# Notes on an antibody Fv against microsporidian ribosomal protein L31e

The surface covered here is a basic, partly greasy face of ribosomal protein L31e from Microsporidia, a component of the large ribosomal subunit. Lysines and aromatic residues on its helices lie beside a strand rich in leucine, and a loop near the end of the chain closes off one side. The binder is an antibody Fv, with its heavy chain variable domain called HC and its light chain variable domain LC. Every structure and every verdict on this page was computed; no binding was measured in the laboratory.

Target, L31e: MTIIKDYKPLELTLNIRKLTKNDSWRWKTRQAMKRIKKFVLKYYKTEADVVISPELNKEMFKHGMKNPPSKVRVRIEPTVSAKDANRRVFRLSHVVVGSFKGLATEAVVE

Starting design, HC then LC: VH: EVQLVESGGGLVQPGGSLRLSCAASGFTVDDYNMHWVRQAPGKGLEWVAVVGEYGNVINYADSVKGRFTISADTSKNTAYLQMNSLRAEDTAVYYCSRPEDSGGYFLAYWGQGTLVTVSS VL: DIQMTQSPSSLSASVGDRVTITCRASQDIGDDLAWYQQKPGKAPKLLIYSATTLQSGVPSRFSGSRSGTDFTLTISSLQPEDFATYYCQQIDRLLLKGTFGQGTKVEIK

This is the structural model for those sequences.
Amino acid sequence: MTIIKDYKPLELTLNIRKLTKNDSWRWKTRQAMKRIKKFVLKYYKTEADVVISPELNKEMFKHGMKNPPSKVRVRIEPTVSAKDANRRVFRLSHVVVGSFKGLATEAVVE
Amino acid sequence: EVQLVESGGGLVQPGGSLRLSCAASGFTVDDYNMHWVRQAPGKGLEWVAVVGEYGNVINYADSVKGRFTISADTSKNTAYLQMNSLRAEDTAVYYCSRPEDSGGYFLAYWGQGTLVTVSS
Amino acid sequence: DIQMTQSPSSLSASVGDRVTITCRASQDIGDDLAWYQQKPGKAPKLLIYSATTLQSGVPSRFSGSRSGTDFTLTISSLQPEDFATYYCQQIDRLLLKGTFGQGTKVEIK
């Protein structure tokens, strides 16, 4: 079993349109936030808190509740709670890119 | 029943382009990590690319990065491998494959393969 | 990058023999290793996943084991249908990238 702090940070492009294709048009951006959190937990196959940075939240809601971006580049930082080292936390931040074309999922090397 | 059928292989000149298709049946491509694996004549297996669930994880072998693009189209239930700037060393049988389970890793289902020949 | 060193590259054996094939990972990969069988002109077939677990429909004469970074595929009593090429594959759970060993051809003696 791998301790969550031993995972390298990950940078990837989330396909928001595909994640939310079956969600209500009225709350699509809010549903996108829920789908992002669910994806992260399924992807890492663990229980944890998923924290969306203010910058990523602003980018997702930039065009309102109904019009999330179709794609967004994010960095996922696996860590532990400052209060409880046994509590896993994934912190998501926005990565600004000029184009999503050709971008792959990458481990972030220090 | 799970089936994967590759198509789009053929003869192409160096520098050319080709798009491979992996038509899926018995499952939805967006629900699984879809892979391409190739095998040059008389050689071993080489992993090429992956597109993860809902298109959220994409990766490539270093040998093809920048030249190949993997994608999945849910409406056609098909995964694609767009191959640009082809080289002689890209000559191989190309297989598409997926794991047993949604979110899985190990390649349980394979297509029959499609041959790509890159030659002058 | 993780390298997988598979040995031997080929071997000759008789029906009924016990056959072992080894893959060594260049670093700790946990149980993230699979074994595949491939016959000429056919796609690979998954035999063992997660280092030790038999895929459904695979005969119990096949087994996988791990000792640190060394992984072993064992065929306890070789059958005529087992003459094939065998590959190990490591997969990175995070990046979903994989690396195959170079293969082991098992031939009839």

Residues are numbered sequentially along each chain, not by an antibody numbering scheme.

In the starting model, HC did most of the work on the helices. D30 in CDR-H1 formed salt bridges with target K18 and K21, and E53 in CDR-H2 formed one with target K42. HC Y54 lay over target K18 and L19, while HC N56 reached target L14, L19 and F39. The backbone of HC I58 and the side chain of HC N59 hydrogen-bonded to the backbone of target T105. From LC, L94 and L95 in CDR-L3 covered target L10, Y43, Y44 and the loop from T105 to A107.

Each round altered the parent sequence, meaning the best design so far, and was compared with it.

## Round 1: HC D30F

The change replaced an acidic CDR-H1 residue with a large aromatic one. D30 had rested against target K18 and held salt bridges with target K18 and K21.

D30F was predicted to be severely harmful, so the starting design remained the parent sequence. The model gave no reliable placement for the variant. A likely reason is charge: phenylalanine cannot form a salt bridge with lysine.

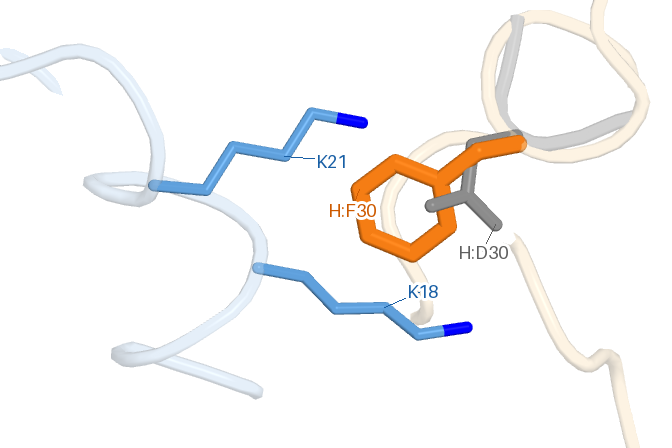
HC D30F laid onto the earlier design's pose, with the old side chain in gray, the new one in orange and target K18 and K21 in blue. Only one of the repeated predictions is pictured each time, with dashes for its possible hydrogen bonds; the text counts only contacts that most of the models share.

## Round 2: HC F106G + LC L94F

Two CDR3 loops changed at once. HC F106 had no steady contact with the target. LC L94 sat against target L10, Y43 and Y44, and its backbone hydrogen-bonded to Y43.

The pair was predicted to be harmful by a wide margin, and the parent sequence stayed as it was. Neither new residue could be placed with confidence. Glycine removes a whole aromatic side chain from CDR-H3, which may have cost the loop some support, but the round cannot separate that from the effect of L94F.

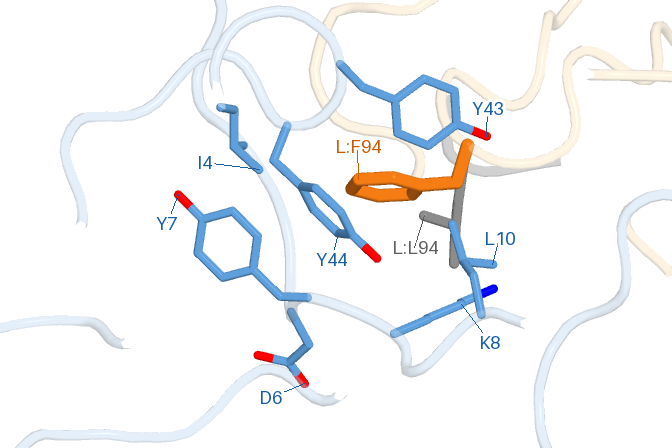
LC L94F beside target I4, D6, Y7, K8, L10, Y43 and Y44.

## Round 3: HC N33D + HC D101S

One change added an acid in CDR-H1 and the other removed one from CDR-H3. In the parent sequence, neither N33 nor D101 had a lasting contact with the target.

Together they were predicted to be strongly harmful, and neither was kept. The binder's position could not be modelled reliably. Since neither original residue touched the target, the contacts do not explain the loss, nor do they show which change mattered more.

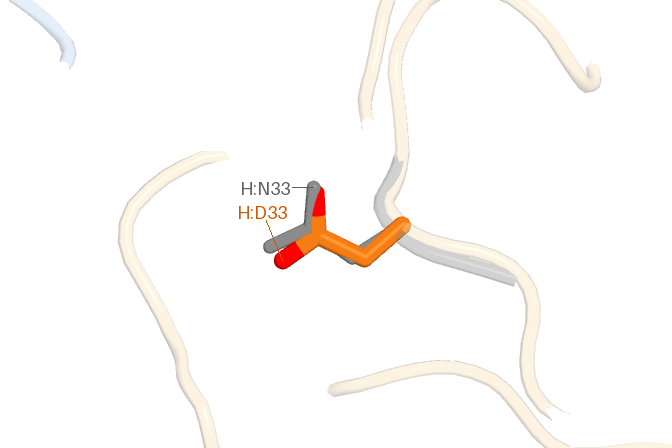
HC N33D laid onto the earlier design's pose, where no target residue is close enough to be drawn.

## Round 4: HC N33D + LC L94F

Here N33D was paired with L94F. HC N33 made no steady target contact, while LC L94 covered target L10, Y43 and Y44 and made its backbone hydrogen bond to Y43.

This pair was predicted to be harmless, with no real gain or loss, so the parent sequence was not replaced. The binder did, however, settle in a different pose. HC D33 formed a salt bridge with target K18, and LC F94 lay against target L19, R35, K38, F39 and K42. An acid near lysine and an aromatic ring near F39 are both reasonable chemistry, which may be why the shifted pose held its own.

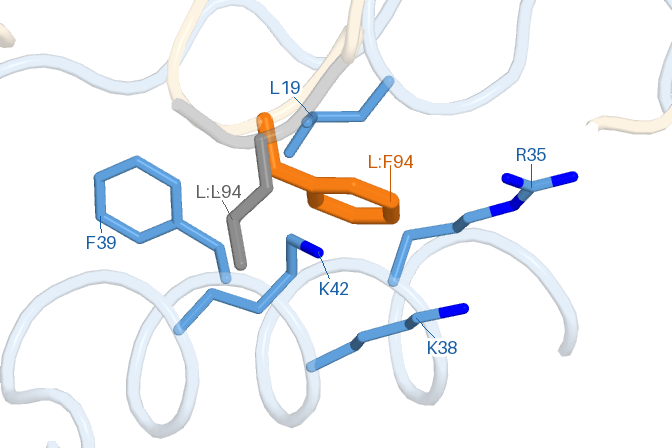
LC L94F in its modelled pose, with the old binder laid over it and target L19, R35, K38, F39 and K42 shown.

## Round 5: HC D30L + LC R93I

Both changes swapped a charged residue for a greasy one. HC D30 held its salt bridges with target K18 and K21; LC R93, in CDR-L3, only grazed target Y43.

The verdict was again severe: the pair was predicted to be harmful, and the parent sequence carried on unchanged. No trustworthy pose emerged. Losing the acid opposite two lysines is a plausible cause, though R93I may have contributed.

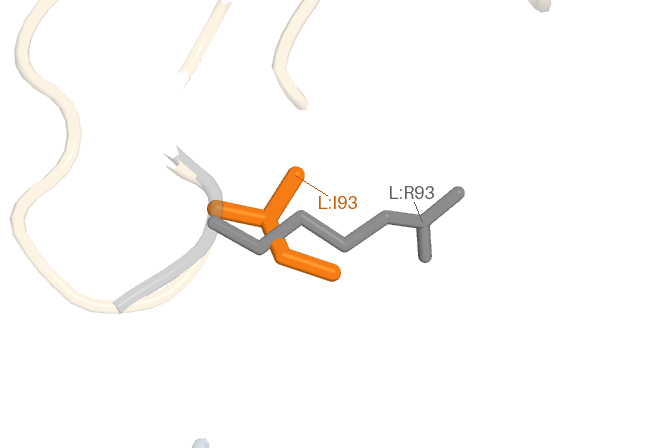
LC R93I laid onto the earlier design's pose, with no target residue close enough to be drawn.

## Round 6: LC G98S

This single change put a small polar side chain near the end of CDR-L3. G98 had no steady contact with the target.

G98S was predicted to be helpful, a plain improvement, and it became part of the parent sequence. S98 did not touch the target either. The one new contact came from its neighbour LC L96, which now met target Y43. Serine is usually less flexible than glycine, so a steadier loop is possible, but the contacts do not establish it.

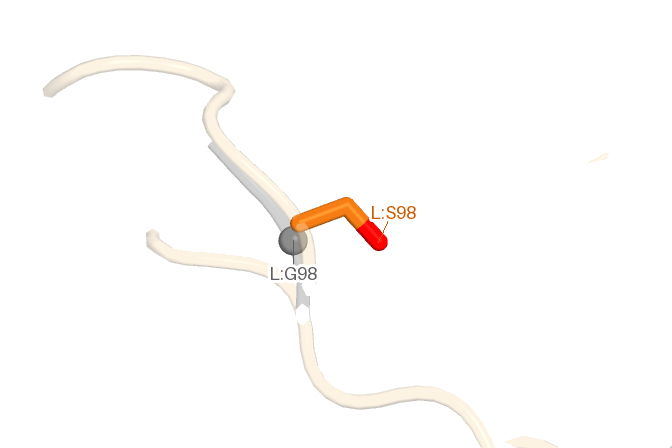
LC G98S, with no target residue close enough to be drawn.

## Round 7: HC D30V

The acid in CDR-H1 was replaced by a small, greasy residue. In the updated parent sequence, D30 sat against target K18 and formed a salt bridge with it.

On its own, D30V was predicted to be harmful, and heavily so; the parent sequence kept D30. The model could not place the variant confidently. As valine has no charge, the lost pairing with K18 is the simplest explanation.

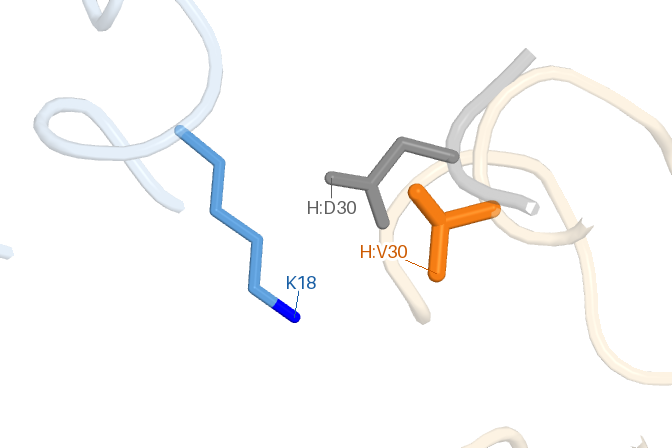
HC D30V beside target K18.

## Round 8: HC N56I + LC L94F

One change turned a polar CDR-H2 residue greasy, and the other enlarged a greasy CDR-L3 residue. HC N56 touched target L14 and F39, and its side chain hydrogen-bonded to the backbone of N15. LC L94 lay on target L10 and Y44, with a backbone hydrogen bond to Y43.

The pair was predicted to be helpful, by a clear step, and both changes entered the parent sequence. HC I56 now covered target L12, L14, N15, L19 and F39. LC F94 kept its earlier contacts and added target Y7 and K8. Nearby, LC D92 formed a salt bridge with target K8, and LC L95 reached K8 and L10. Greasy side chains suit this leucine-rich patch, which probably outweighed the hydrogen bond lost with N56. How the gain divides between the two is unknown.

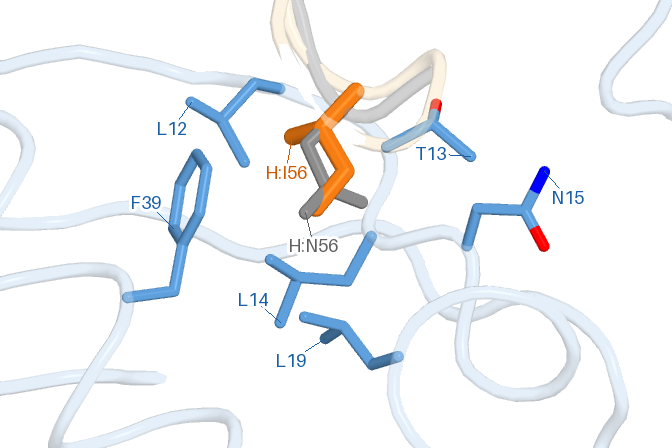
HC N56I among target L12, T13, L14, N15, L19 and F39.

## Round 9: HC N33D + HC Y54L

N33D appeared with a change that removed an aromatic ring from CDR-H2. HC N33 had no steady target contact; HC Y54 spread over target K18 and L19.

This combination was predicted to be harmful, with a large drop, and the parent sequence was retained. HC L54 still met target L19 but no longer K18, and HC D33 found no target partner. HC I56 also lost its contact with N15, while HC Y105 gained a hydrogen bond to K45. Leucine lacks tyrosine's broad ring, which may explain the poorer cover over K18, though N33D could share the blame.

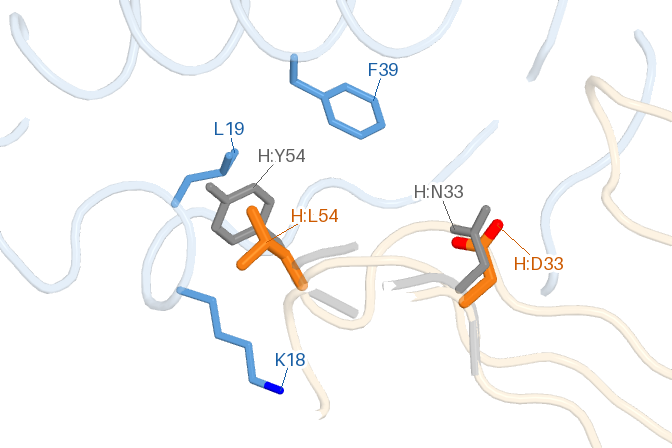
HC Y54L and HC N33D near target K18, L19 and F39.

## Round 10: HC I56T + LC F94L

Both changes reduced greasy surface. HC I56 covered target L12, L14, N15, L19 and F39, and LC F94 lay against target Y7, K8, L10 and Y44.

The result was predicted to be very harmful, leaving I56 and F94 in the parent sequence. HC T56 kept only target L14 and F39. LC L94 kept L10, Y44 and its backbone hydrogen bond to Y43, but lost Y7 and K8. The LC D92 salt bridge with K8 disappeared, as did the contacts of LC L95 with K8 and L10. Less greasy cover is the likely cause, shared in unknown proportion.

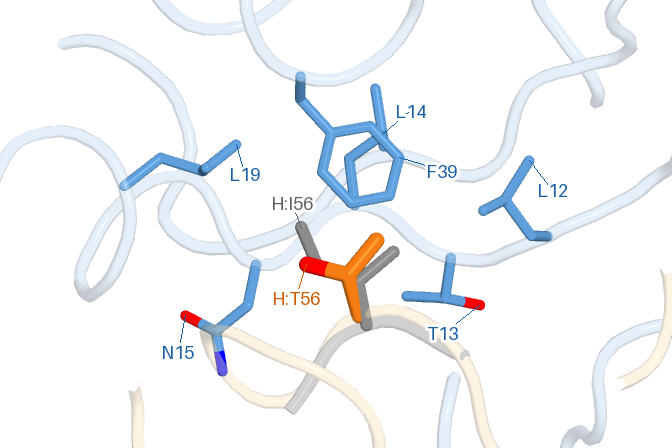
HC I56T among target L12, T13, L14, N15, L19 and F39.

## Round 11: HC G104S + LC D32N

These changes lay in CDR-H3 and CDR-L1. Neither HC G104 nor LC D32 had a steady target contact.

The pair was predicted to be helpful, again a plain gain, and both changes were carried forward. S104 and N32 still made no steady contact with the target. The recorded interface therefore offers no explanation, and the benefit cannot be assigned to either one.

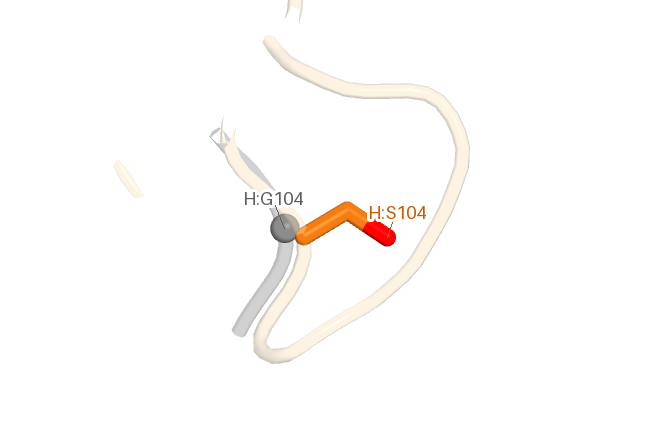
HC G104S, with no target residue close enough to be drawn.

## Round 12: LC F94H + LC L96F

Two CDR-L3 positions changed together. F94 lay against target Y7, K8, L10 and Y44, with its backbone hydrogen-bonded to Y43; L96 only skimmed Y43.

The double change was predicted to be harmful, again by a wide margin, so the parent sequence was left alone. No dependable pose was found. Histidine is aromatic but more polar than phenylalanine, which may suit the greasy contact with L10 less well; the part played by L96F is unresolved.

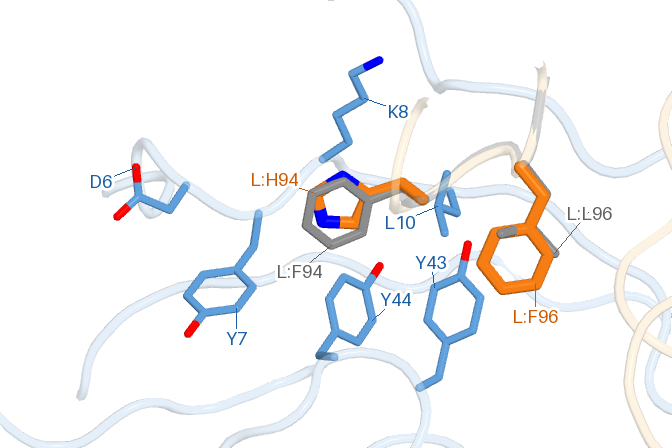
LC F94H and LC L96F near target D6, Y7, K8, L10, Y43 and Y44.

## Round 13: LC R93Y + LC L95W

Both changes introduced large aromatic residues into CDR-L3. R93 made only light contact with target D6, Y7, Y43, Y44 and K45. L95 was well buried against target K8, L10, T105, E106 and A107.

Together they were predicted to be profoundly harmful, and the parent sequence was unchanged. The model failed to settle on a pose. Tryptophan is much bulkier than leucine and may not have fitted, but R93Y was changed at the same time.

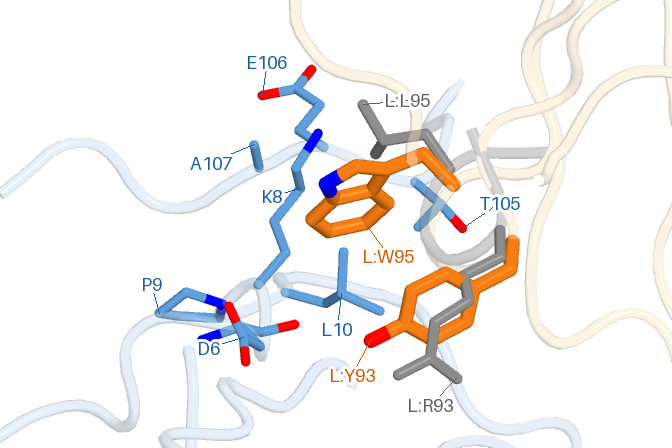
LC L95W and LC R93Y laid onto the earlier design's pose, with target D6, K8, P9, L10, T105, E106 and A107.

## Round 14: HC D30S + HC N59H

This round replaced D30 with a small polar residue and N59 with a larger ring. HC D30 held its salt bridge with target K18, and the side chain of HC N59 hydrogen-bonded to the backbone of T105.

The two were predicted to be harmful, with another large loss, and neither was adopted. Neither could be positioned with any certainty. Serine is polar but uncharged, so the salt bridge with K18 could not survive; N59H may have added to the damage.

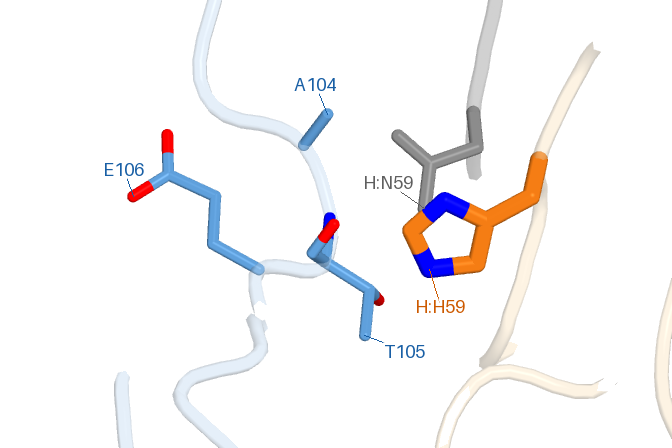
HC N59H beside target A104, T105 and E106.

## Round 15: LC R93Y

R93Y was the only change here. R93 had just light contact with target D6, Y7, Y43, Y44 and K45.

Even alone, it was predicted to be harmful, and severely, so R93 stayed in the parent sequence. The variant had no reliable pose. Tyrosine lacks arginine's positive charge, which may have mattered near acidic D6, but such light contacts do not fully account for so large a loss.

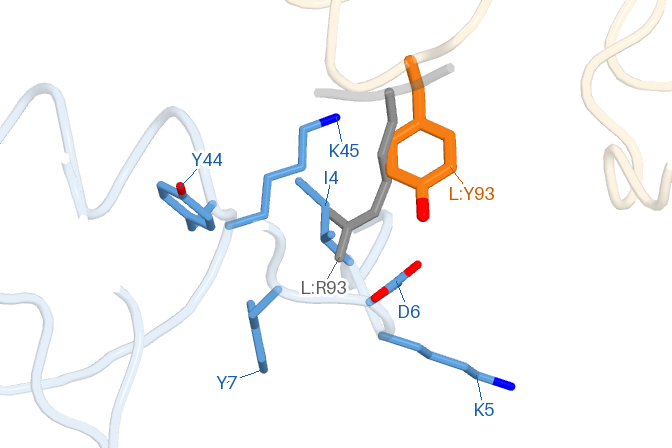
LC R93Y near target I4, K5, D6, Y7, Y44 and K45.

## Round 16: HC I56Y + LC F94I

The two greasy positions changed together once more. HC I56 covered target L12, L14, L19 and F39, while LC F94 lay on Y7, K8, L10 and Y44 and kept its backbone hydrogen bond to Y43.

The pair was predicted to be harmful to a large degree, and the parent sequence stood. Neither side chain had a credible placement. Tyrosine is larger and more polar than isoleucine, and isoleucine lacks phenylalanine's ring; either mismatch could have contributed.

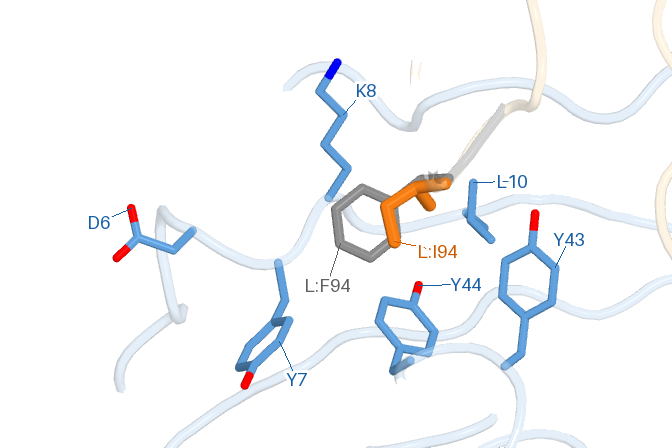
LC F94I near target D6, Y7, K8, L10, Y43 and Y44.

## The final design

The best design overall was the parent sequence set in round 11. It carried HC N56I, HC G104S, LC D32N, LC L94F and LC G98S, and was predicted to be far better than the starting design, with a confidently modelled interface.

Final design, HC then LC: VH: EVQLVESGGGLVQPGGSLRLSCAASGFTVDDYNMHWVRQAPGKGLEWVAVVGEYGIVINYADSVKGRFTISADTSKNTAYLQMNSLRAEDTAVYYCSRPEDSGSYFLAYWGQGTLVTVSS VL: DIQMTQSPSSLSASVGDRVTITCRASQDIGDNLAWYQQKPGKAPKLLIYSATTLQSGVPSRFSGSRSGTDFTLTISSLQPEDFATYYCQQIDRFLLKSTFGQGTKVEIK

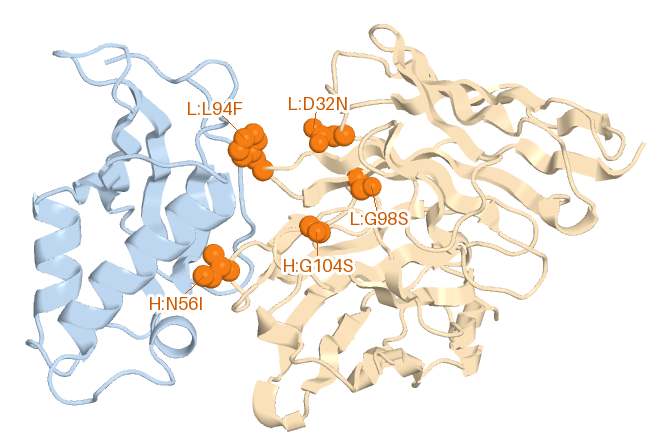
The whole final complex, with the target in pale blue, the binder in pale orange and the side chains that differ from the start as orange spheres.

## What this target wants from a binder

The predictions favor an acid at HC 30, facing target K18. Phenylalanine and valine each failed there alone, and leucine and serine failed in pairs. HC E53 was never varied, but its salt bridge with K42 fits the same pattern of acids facing lysines.

At HC 56, the predictions favor a mid-sized greasy side chain over target L12, L14, L19 and F39. Isoleucine arrived in a helpful pair, while threonine and tyrosine came in harmful ones. At LC 94, phenylalanine looks best suited to Y7, K8, L10 and Y44, although its results depended on its partners and every later replacement was also tested in a pair. Keeping tyrosine at HC 54, leucine at LC 95 and asparagine at HC 59 is sensible, but with less certainty, because none was tested alone.

LC R93 is best kept, since tyrosine alone was predicted to be harmful there, even though its contacts were slight. HC N33D never showed a clear benefit. LC G98S was favored alone, and HC G104S with LC D32N as a pair, all without direct contact, so positions away from the interface deserve attention too. Above all, the predictions advise against removing the acid facing K18 or trimming the greasy cover over the leucine patch.